# Changes to an antibody Fv against a molybdopterin synthase sulfur carrier subunit

The target was the molybdopterin synthase sulfur carrier subunit from Desulfuromonadia.

Target sequence: MQVTIKLFAALRWKLFEEEVREYPEGTTVAQLAADLGIPAPEIGIRLVNGRHCPFEQVLQDGDTVFLMPPIGGG

Starting Fv, numbered sequentially along each chain: VH: EVQLVESGPSLVKPSQTLSLTCSVTGDSVTTNFWNWIRKFPGNKLEFMGYIHSIGKIYYKPSLKSRISITRDTSKNQYFLQLNSVTAEDTATYYCARWSRSIRTSDRGKEYWGQGTSVTVSS VL: DIQMTQTTSSLSASLGDGITISCRASQDISKFLNWYQQKPDGTVKLLIYYASNLASGVPSRFSGSGSGTDYSLTISNLEQEDIATYFCQQSRSSPRTFGGGTKLEIK

This is the structural model for those sequences.
């Protein structure tokens, strides 16, 4: 299945702003983050198709995943 | 440079298990897609299955009952087992690394082994 | 499974000519279409990905086009090294599937 990944702010470092990646059926947001090499604590906001989701959210073909670091770094 | 080399027997008897190894240098088998593809004597190509960087495995449905794909990350190798072979499994077998990125320049960097010819005959 | 059809199984052309190879999918594959070159020695090389993007190290005389179910590979200014069999492959849905191939000969 194909998933569009959008990364914001510091999450883009040495990665990308937007990319389409291919994943097996049943892949979760947590597994996608691990594939990108982004530690879970560095992700504060997760959206799938514009809606907030937990790390356990199973992705579907054509989904757009938006990841952003925690808000309010102090 | 990423390189893949297939190894295994060139002759297998019917009803036995075909076992092949893909040895990888220049990249880790924990990244991207690690695939098995075969080419039949009529030049038809068939995708058989893969192991993905996230550890999930996919098998083509028509082969699912007979196929197993595994990897050994310490040796940087991945493997094909195809059970209960018949003469129709005679083919050249390729291992290949395909990018998990679809529309980037990294997508244009696919790597295939040279292929290994396997004959299934009595 | 999505079936891929290359109606031309072999093609003969002269050095310096241009050729076009067609590929049709049994359903919309939304440009998730790759082209591969297999040389006579058996080696396989990706030429085009996502219907129209040149793969790394591929000469610009190769180009791809198409959308929906219909796709084409164009080779201009044919050279001796282009003697090969050309395969399309869809990557829209698992399993990925290949066309039957088009063998190019230079006369």

All structures and effects described here were computed by prediction, and none was measured.

## 1. VH G108I

VH G108, in CDR-H3, had no steady contact with the target. With isoleucine there, predicted affinity was higher, and this design became the parent for subsequent changes.

I108 made no steady contact either, but VH R103 gained a salt bridge to target E18 and backbone hydrogen bonding with target V20, while VL S94 gained a hydrogen bond to target E22. Replacing a flexible glycine may have settled the loop against the target's strand.

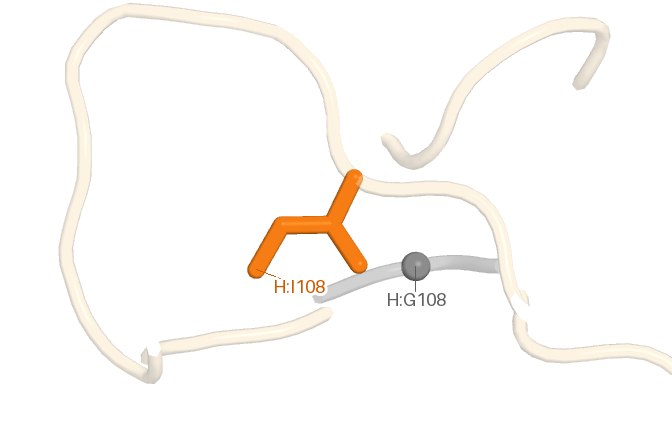
VH G108I, with the old side chain gray and the new one orange; target residues, blue in the close-ups, are too distant to appear here. Dashes in these pictures mark polar contacts in a single prediction; the discussion ignores those that don't recur across predictions.

## 2. VH R100S

VH R100, also in CDR-H3, formed a salt bridge with target D35 and a backbone hydrogen bond with target E22, but lay near the like-charged target R21. Serine left predicted affinity essentially unchanged, so the parent stayed.

S100 kept only the backbone bond. Losing the attraction to D35 may have been offset by relieving the repulsion from R21.

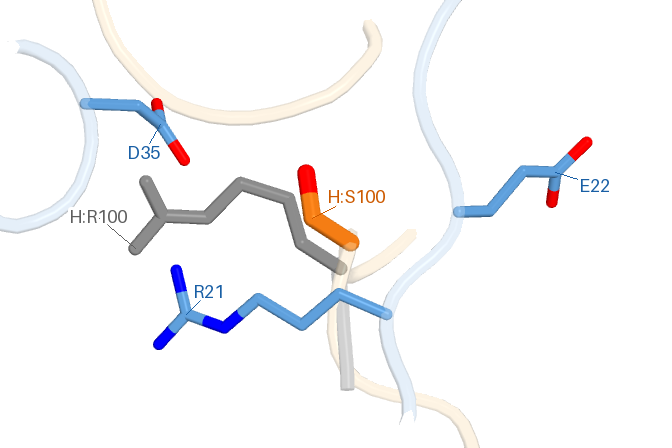
VH R100S with target R21, E22 and D35.

## 3. VH R100Y

The same arginine, paired with target D35 and close to target R21, was changed to tyrosine. The predicted effect was negative.

Y100 rested against R21 and kept the backbone bond to target E22, but the salt bridge went, as did backbone bonding between VH R103 and target V20. Since serine had shed that bridge harmlessly, the likelier cause was a bulky ring disturbing the loop.

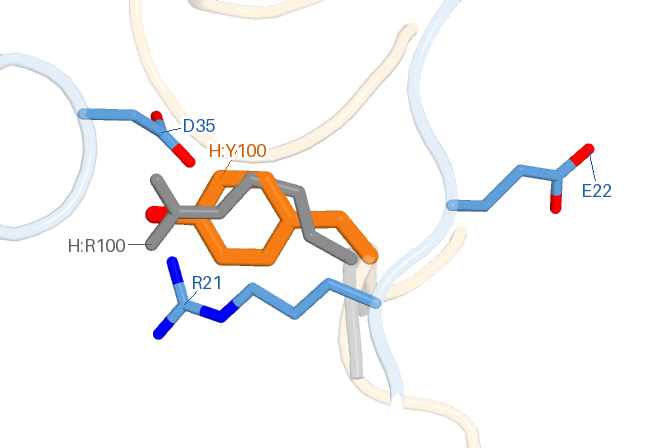
VH R100Y with target R21, E22 and D35.

## 4. VH Y50S/S53Y/R100K

In CDR-H2, VH Y50 grazed target E22, Y23 and P24, and VH S53 hydrogen-bonded to target D35, the salt-bridge partner of VH R100. Predicted affinity was far lower.

The model could not place this Fv confidently, so no new contacts could be read. Tyrosine may have been too large beside the helix carrying D35, but none of the changes was tested alone.

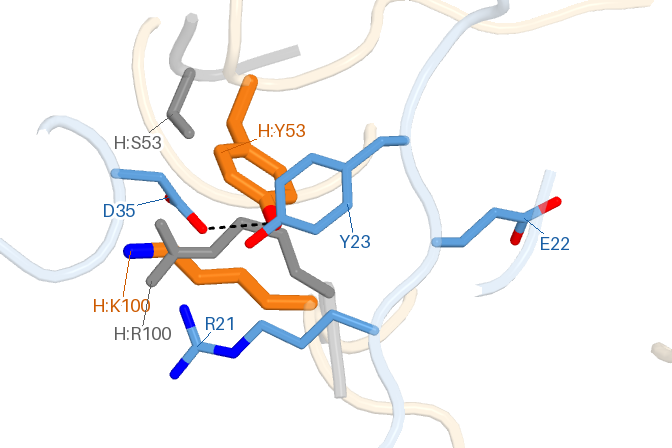
VH R100K and S53Y with target R21, E22, Y23 and D35.

## 5. VH K56I/R100S/I102L

VH K56 lay against target P24, and VH R100 still paired with target D35. VH I102 touched target Q2 and V20, with a backbone hydrogen bond to the latter. Together the changes gave higher predicted affinity, and all were carried into the new parent.

I56 stayed on P24, a reasonable nonpolar match, and S100 kept its backbone bond to target E22. L102 retained the isoleucine's contacts and also reached E22. R100S had been neutral alone, which hinted at the other changes without separating them.

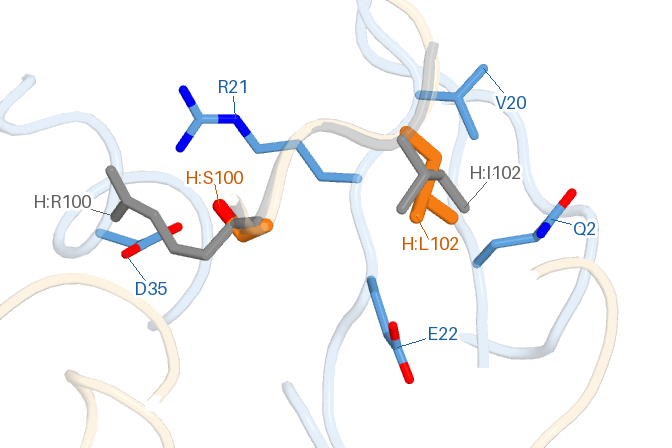
VH I102L and R100S with target Q2, V20, R21, E22 and D35.

## 6. VH T104S

VH T104, in CDR-H3, both hydrogen-bonded to target E19 and packed against it. Serine lowered predicted affinity, and the threonine was kept.

S104 preserved the hydrogen bond but lost the packing. Threonine's methyl group probably supplied useful contact and helped orient the hydroxyl.

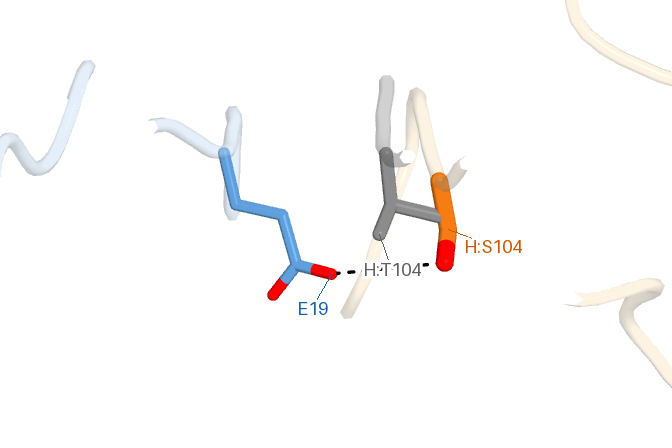
VH T104S with target E19.

## 7. VH S100T and VL F32W/R92K

VH S100 bonded through its backbone to target E22. VL F32, in CDR-L1, covered target Q2 and V20, while VL R92, in CDR-L3, made a backbone hydrogen bond to Q2 and a salt bridge to target D61. The combination had a negative predicted effect.

Each replacement kept those contacts. Elsewhere some packing was gained, but VH R103 lost its bridge to target E18 and VL S94 its bond to E22. A small shift in the interface seemed plausible, though no single change could be blamed.

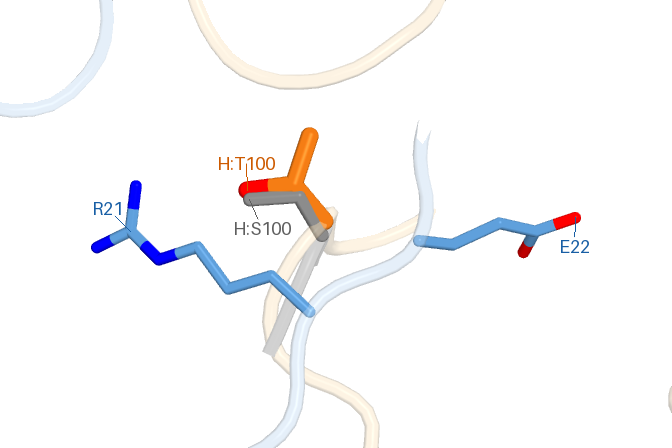
VH S100T with target R21 and E22.

## 8. VH S101I

VH S101, in CDR-H3, hydrogen-bonded to target E19 and R21. Predicted affinity came out higher with isoleucine, making this design the parent.

I101 packed against both residues instead, and neighboring VH L102 gained contact with R21. Glutamate and arginine have aliphatic stems beneath their charged tips, and covering these was probably worth more than the serine's hydrogen bonds. A β-branched residue may also have favored an extended backbone alongside the target strand.

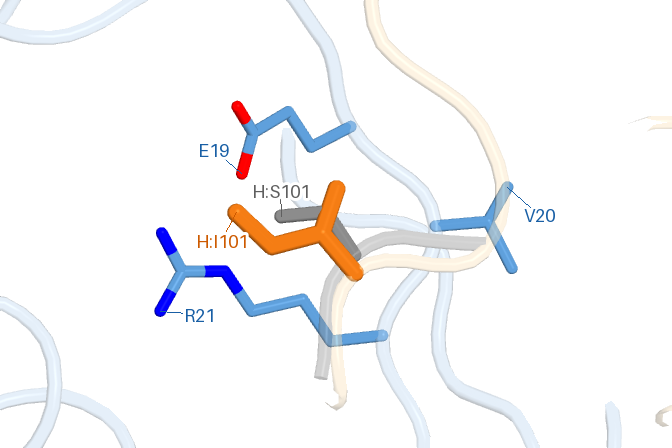
VH S101I with target E19, V20 and R21.

## 9. VH L102F

VH L102 nestled against target Q2, V20, R21 and E22, with its backbone bonded to V20. Phenylalanine had a strongly negative predicted effect.

F102 held on to V20 alone, and VH R103 lost both its bridge to target E18 and its backbone bonding with V20. The rigid ring apparently could not follow the surface that leucine fitted, and displaced the adjoining loop.

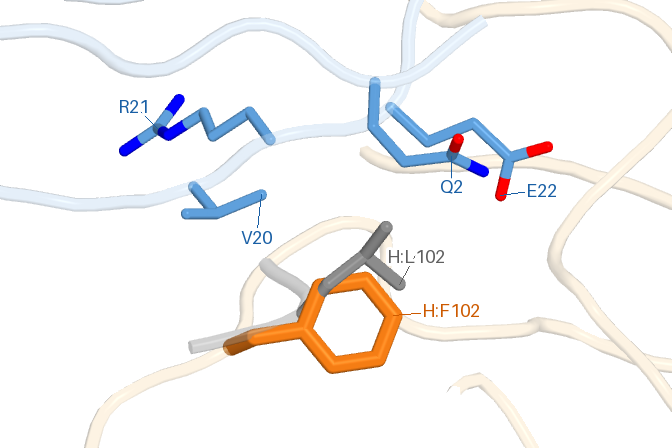
VH L102F with target Q2, V20, R21 and E22.

## 10. VH D106I and VL F32A/R96Q

VH D106 only brushed target L15, whereas VL F32 packed against target Q2 and V20, and VL R96, in CDR-L3, formed a salt bridge with target E22. Predicted affinity fell far below the parent's.

No reliable pose emerged. Removing an aromatic contact and a charge pair together could have undermined VL's share of the interface, although a contribution from D106I could not be excluded.

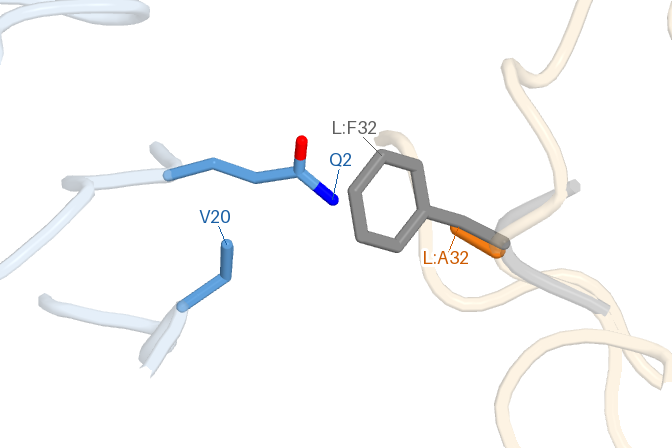
VL F32A, laid onto the parent's pose, with target Q2 and V20.

## 11. VH I54R/T104D and VL R96Y

VH I54, in CDR-H2, sat among target Y23, P24, T27, Q31 and D35. VH T104 engaged target E19, and VL R96 paired with target E22. The predicted effect was large and negative.

The complex could not be modelled with confidence. Each change was a plausible culprit: arginine replaced a well-packed nonpolar residue, aspartate put a like charge near E19, and tyrosine could not form the bridge to E22.

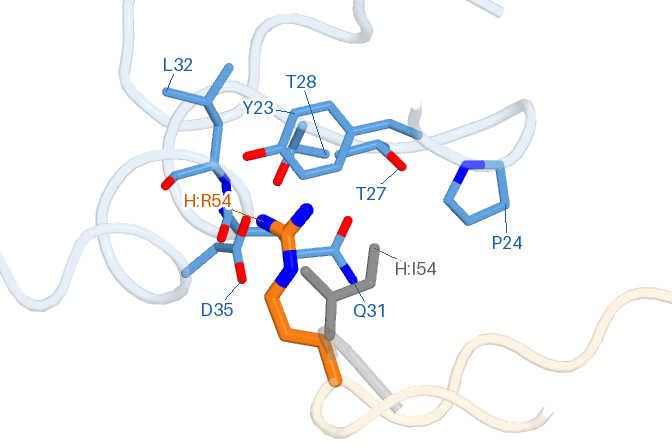
VH I54R, laid onto the parent's pose, with target Y23, P24, T27, T28, Q31, L32 and D35.

## 12. VH R103G/T104S and VL N53S

VH R103 bridged to target E18 and engaged target V20 through packing and backbone bonding. VH T104 held target E19, while VL N53, in CDR-L2, had no steady contact. This design had much lower predicted affinity.

G103 scarcely reached V20, S104 let go of E19, and VL S53 remained clear of the target. VH R107 picked up a bridge to E19 but approached the like-charged target R21. T104S had cost less alone in an earlier parent, suggesting that glycine loosened the loop further.

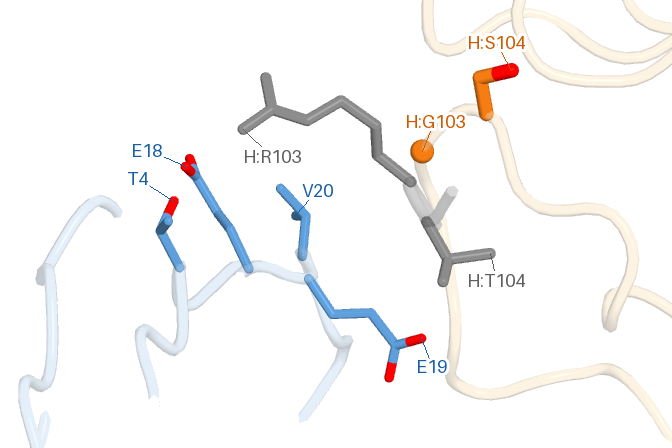
VH R103G and T104S with target T4, E18, E19 and V20.

## 13. VH S100R/I101L/R103G

VH S100 bonded to the backbone of target E22, VH I101 covered target E19 and R21, and VH R103 held target E18 and V20. Predicted affinity dropped steeply.

R100 recovered the bridge to target D35, along with its proximity to R21, and L101 packed much as isoleucine had. G103, however, had no steady contact, and VH T104 lost E19. This resembled design 12 and cast suspicion on R103G, though that change was never isolated.

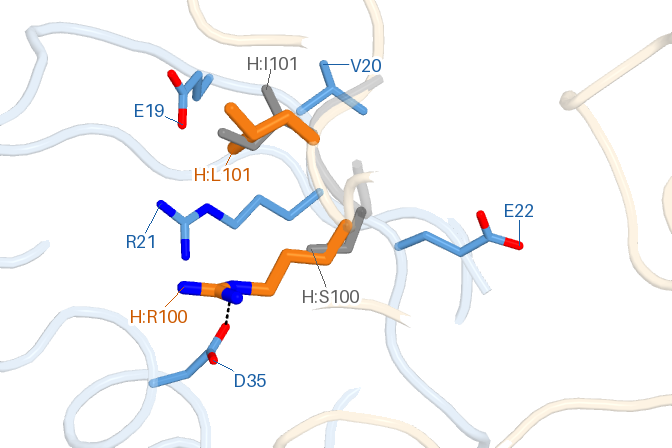
VH S100R and I101L with target E19, V20, R21, E22 and D35.

## 14. VH L102I

VH L102, lying against target Q2 and the stretch from V20 to E22, was returned to the starting isoleucine. The predicted effect was strongly negative.

I102 kept that stretch but lost Q2. VH R103 also lost its bridge to target E18, and VH H52 its hydrogen bond to the backbone of E22. As with phenylalanine, shape seemed to matter more than hydrophobicity alone. This supported a role for leucine in design 5, although the surrounding sequence now differed.

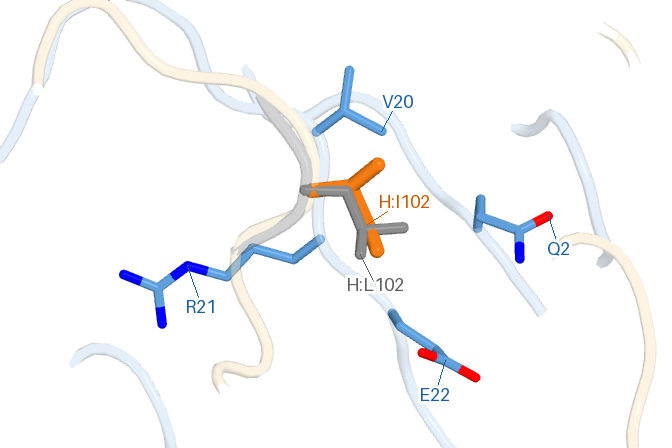
VH L102I with target Q2, V20, R21 and E22.

## 15. VH Y50S and VL F32Y/S94G

VH Y50 lightly touched target E22 through P24, VL F32 lay on target Q2 and V20, and VL S94 hydrogen-bonded to E22. Predicted affinity was far lower than the parent's.

Y32 kept the phenylalanine's contacts, but neither S50 nor G94 steadily touched the target, and VH I54 lost target Y23 and P24. Y50 may have supported CDR-H2, or the bond from S94 may have mattered; the combination could not distinguish these.

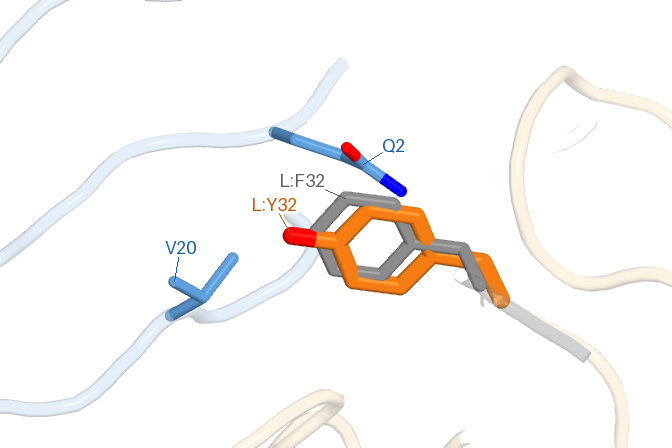
VL F32Y with target Q2 and V20.

## The best design and what the target wants

Design 8, carrying VH K56I/R100S/S101I/I102L/G108I, was the best overall, with a confidently modelled interface and far higher predicted affinity than the start.

Its sequence: VH: EVQLVESGPSLVKPSQTLSLTCSVTGDSVTTNFWNWIRKFPGNKLEFMGYIHSIGIIYYKPSLKSRISITRDTSKNQYFLQLNSVTAEDTATYYCARWSSILRTSDRIKEYWGQGTSVTVSS VL: DIQMTQTTSSLSASLGDGITISCRASQDISKFLNWYQQKPDGTVKLLIYYASNLASGVPSRFSGSGSGTDYSLTISNLEQEDIATYFCQQSRSSPRTFGGGTKLEIK

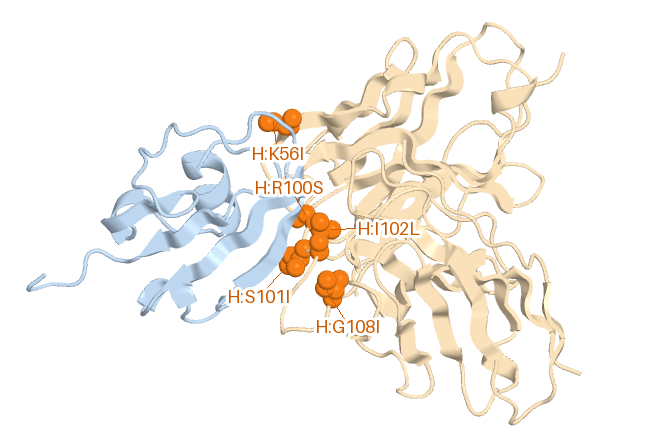
The final complex, with the target pale blue, the Fv pale orange and side chains that differ from the start as orange spheres.

The predictions favored a CDR-H3 lying along the target strand from E18 to E22, with backbone hydrogen bonds to V20 and E22. Single changes supported isoleucine at VH 101 over target E19 and R21, leucine at VH 102, threonine at VH 104, and isoleucine rather than glycine at VH 108. Serine sufficed at VH 100, where the bridge to target D35 was dispensable.

The remaining preferences rested on modelled contacts and combined changes. They included arginines at VH 103, VL 92 and VL 96, facing target E18, D61 and E22 respectively, and serines at VH 53 and VL 94 for hydrogen bonds to D35 and E22. VH H52, I54 and I56 packed around target P24, and VL F32 covered target Q2 and V20.

The predictions argued against tyrosine at VH 100, phenylalanine or isoleucine at VH 102, and serine at VH 104. Less directly, they discouraged glycine at VH 103, shrinking VH Y50 and removing the charge of VL R96.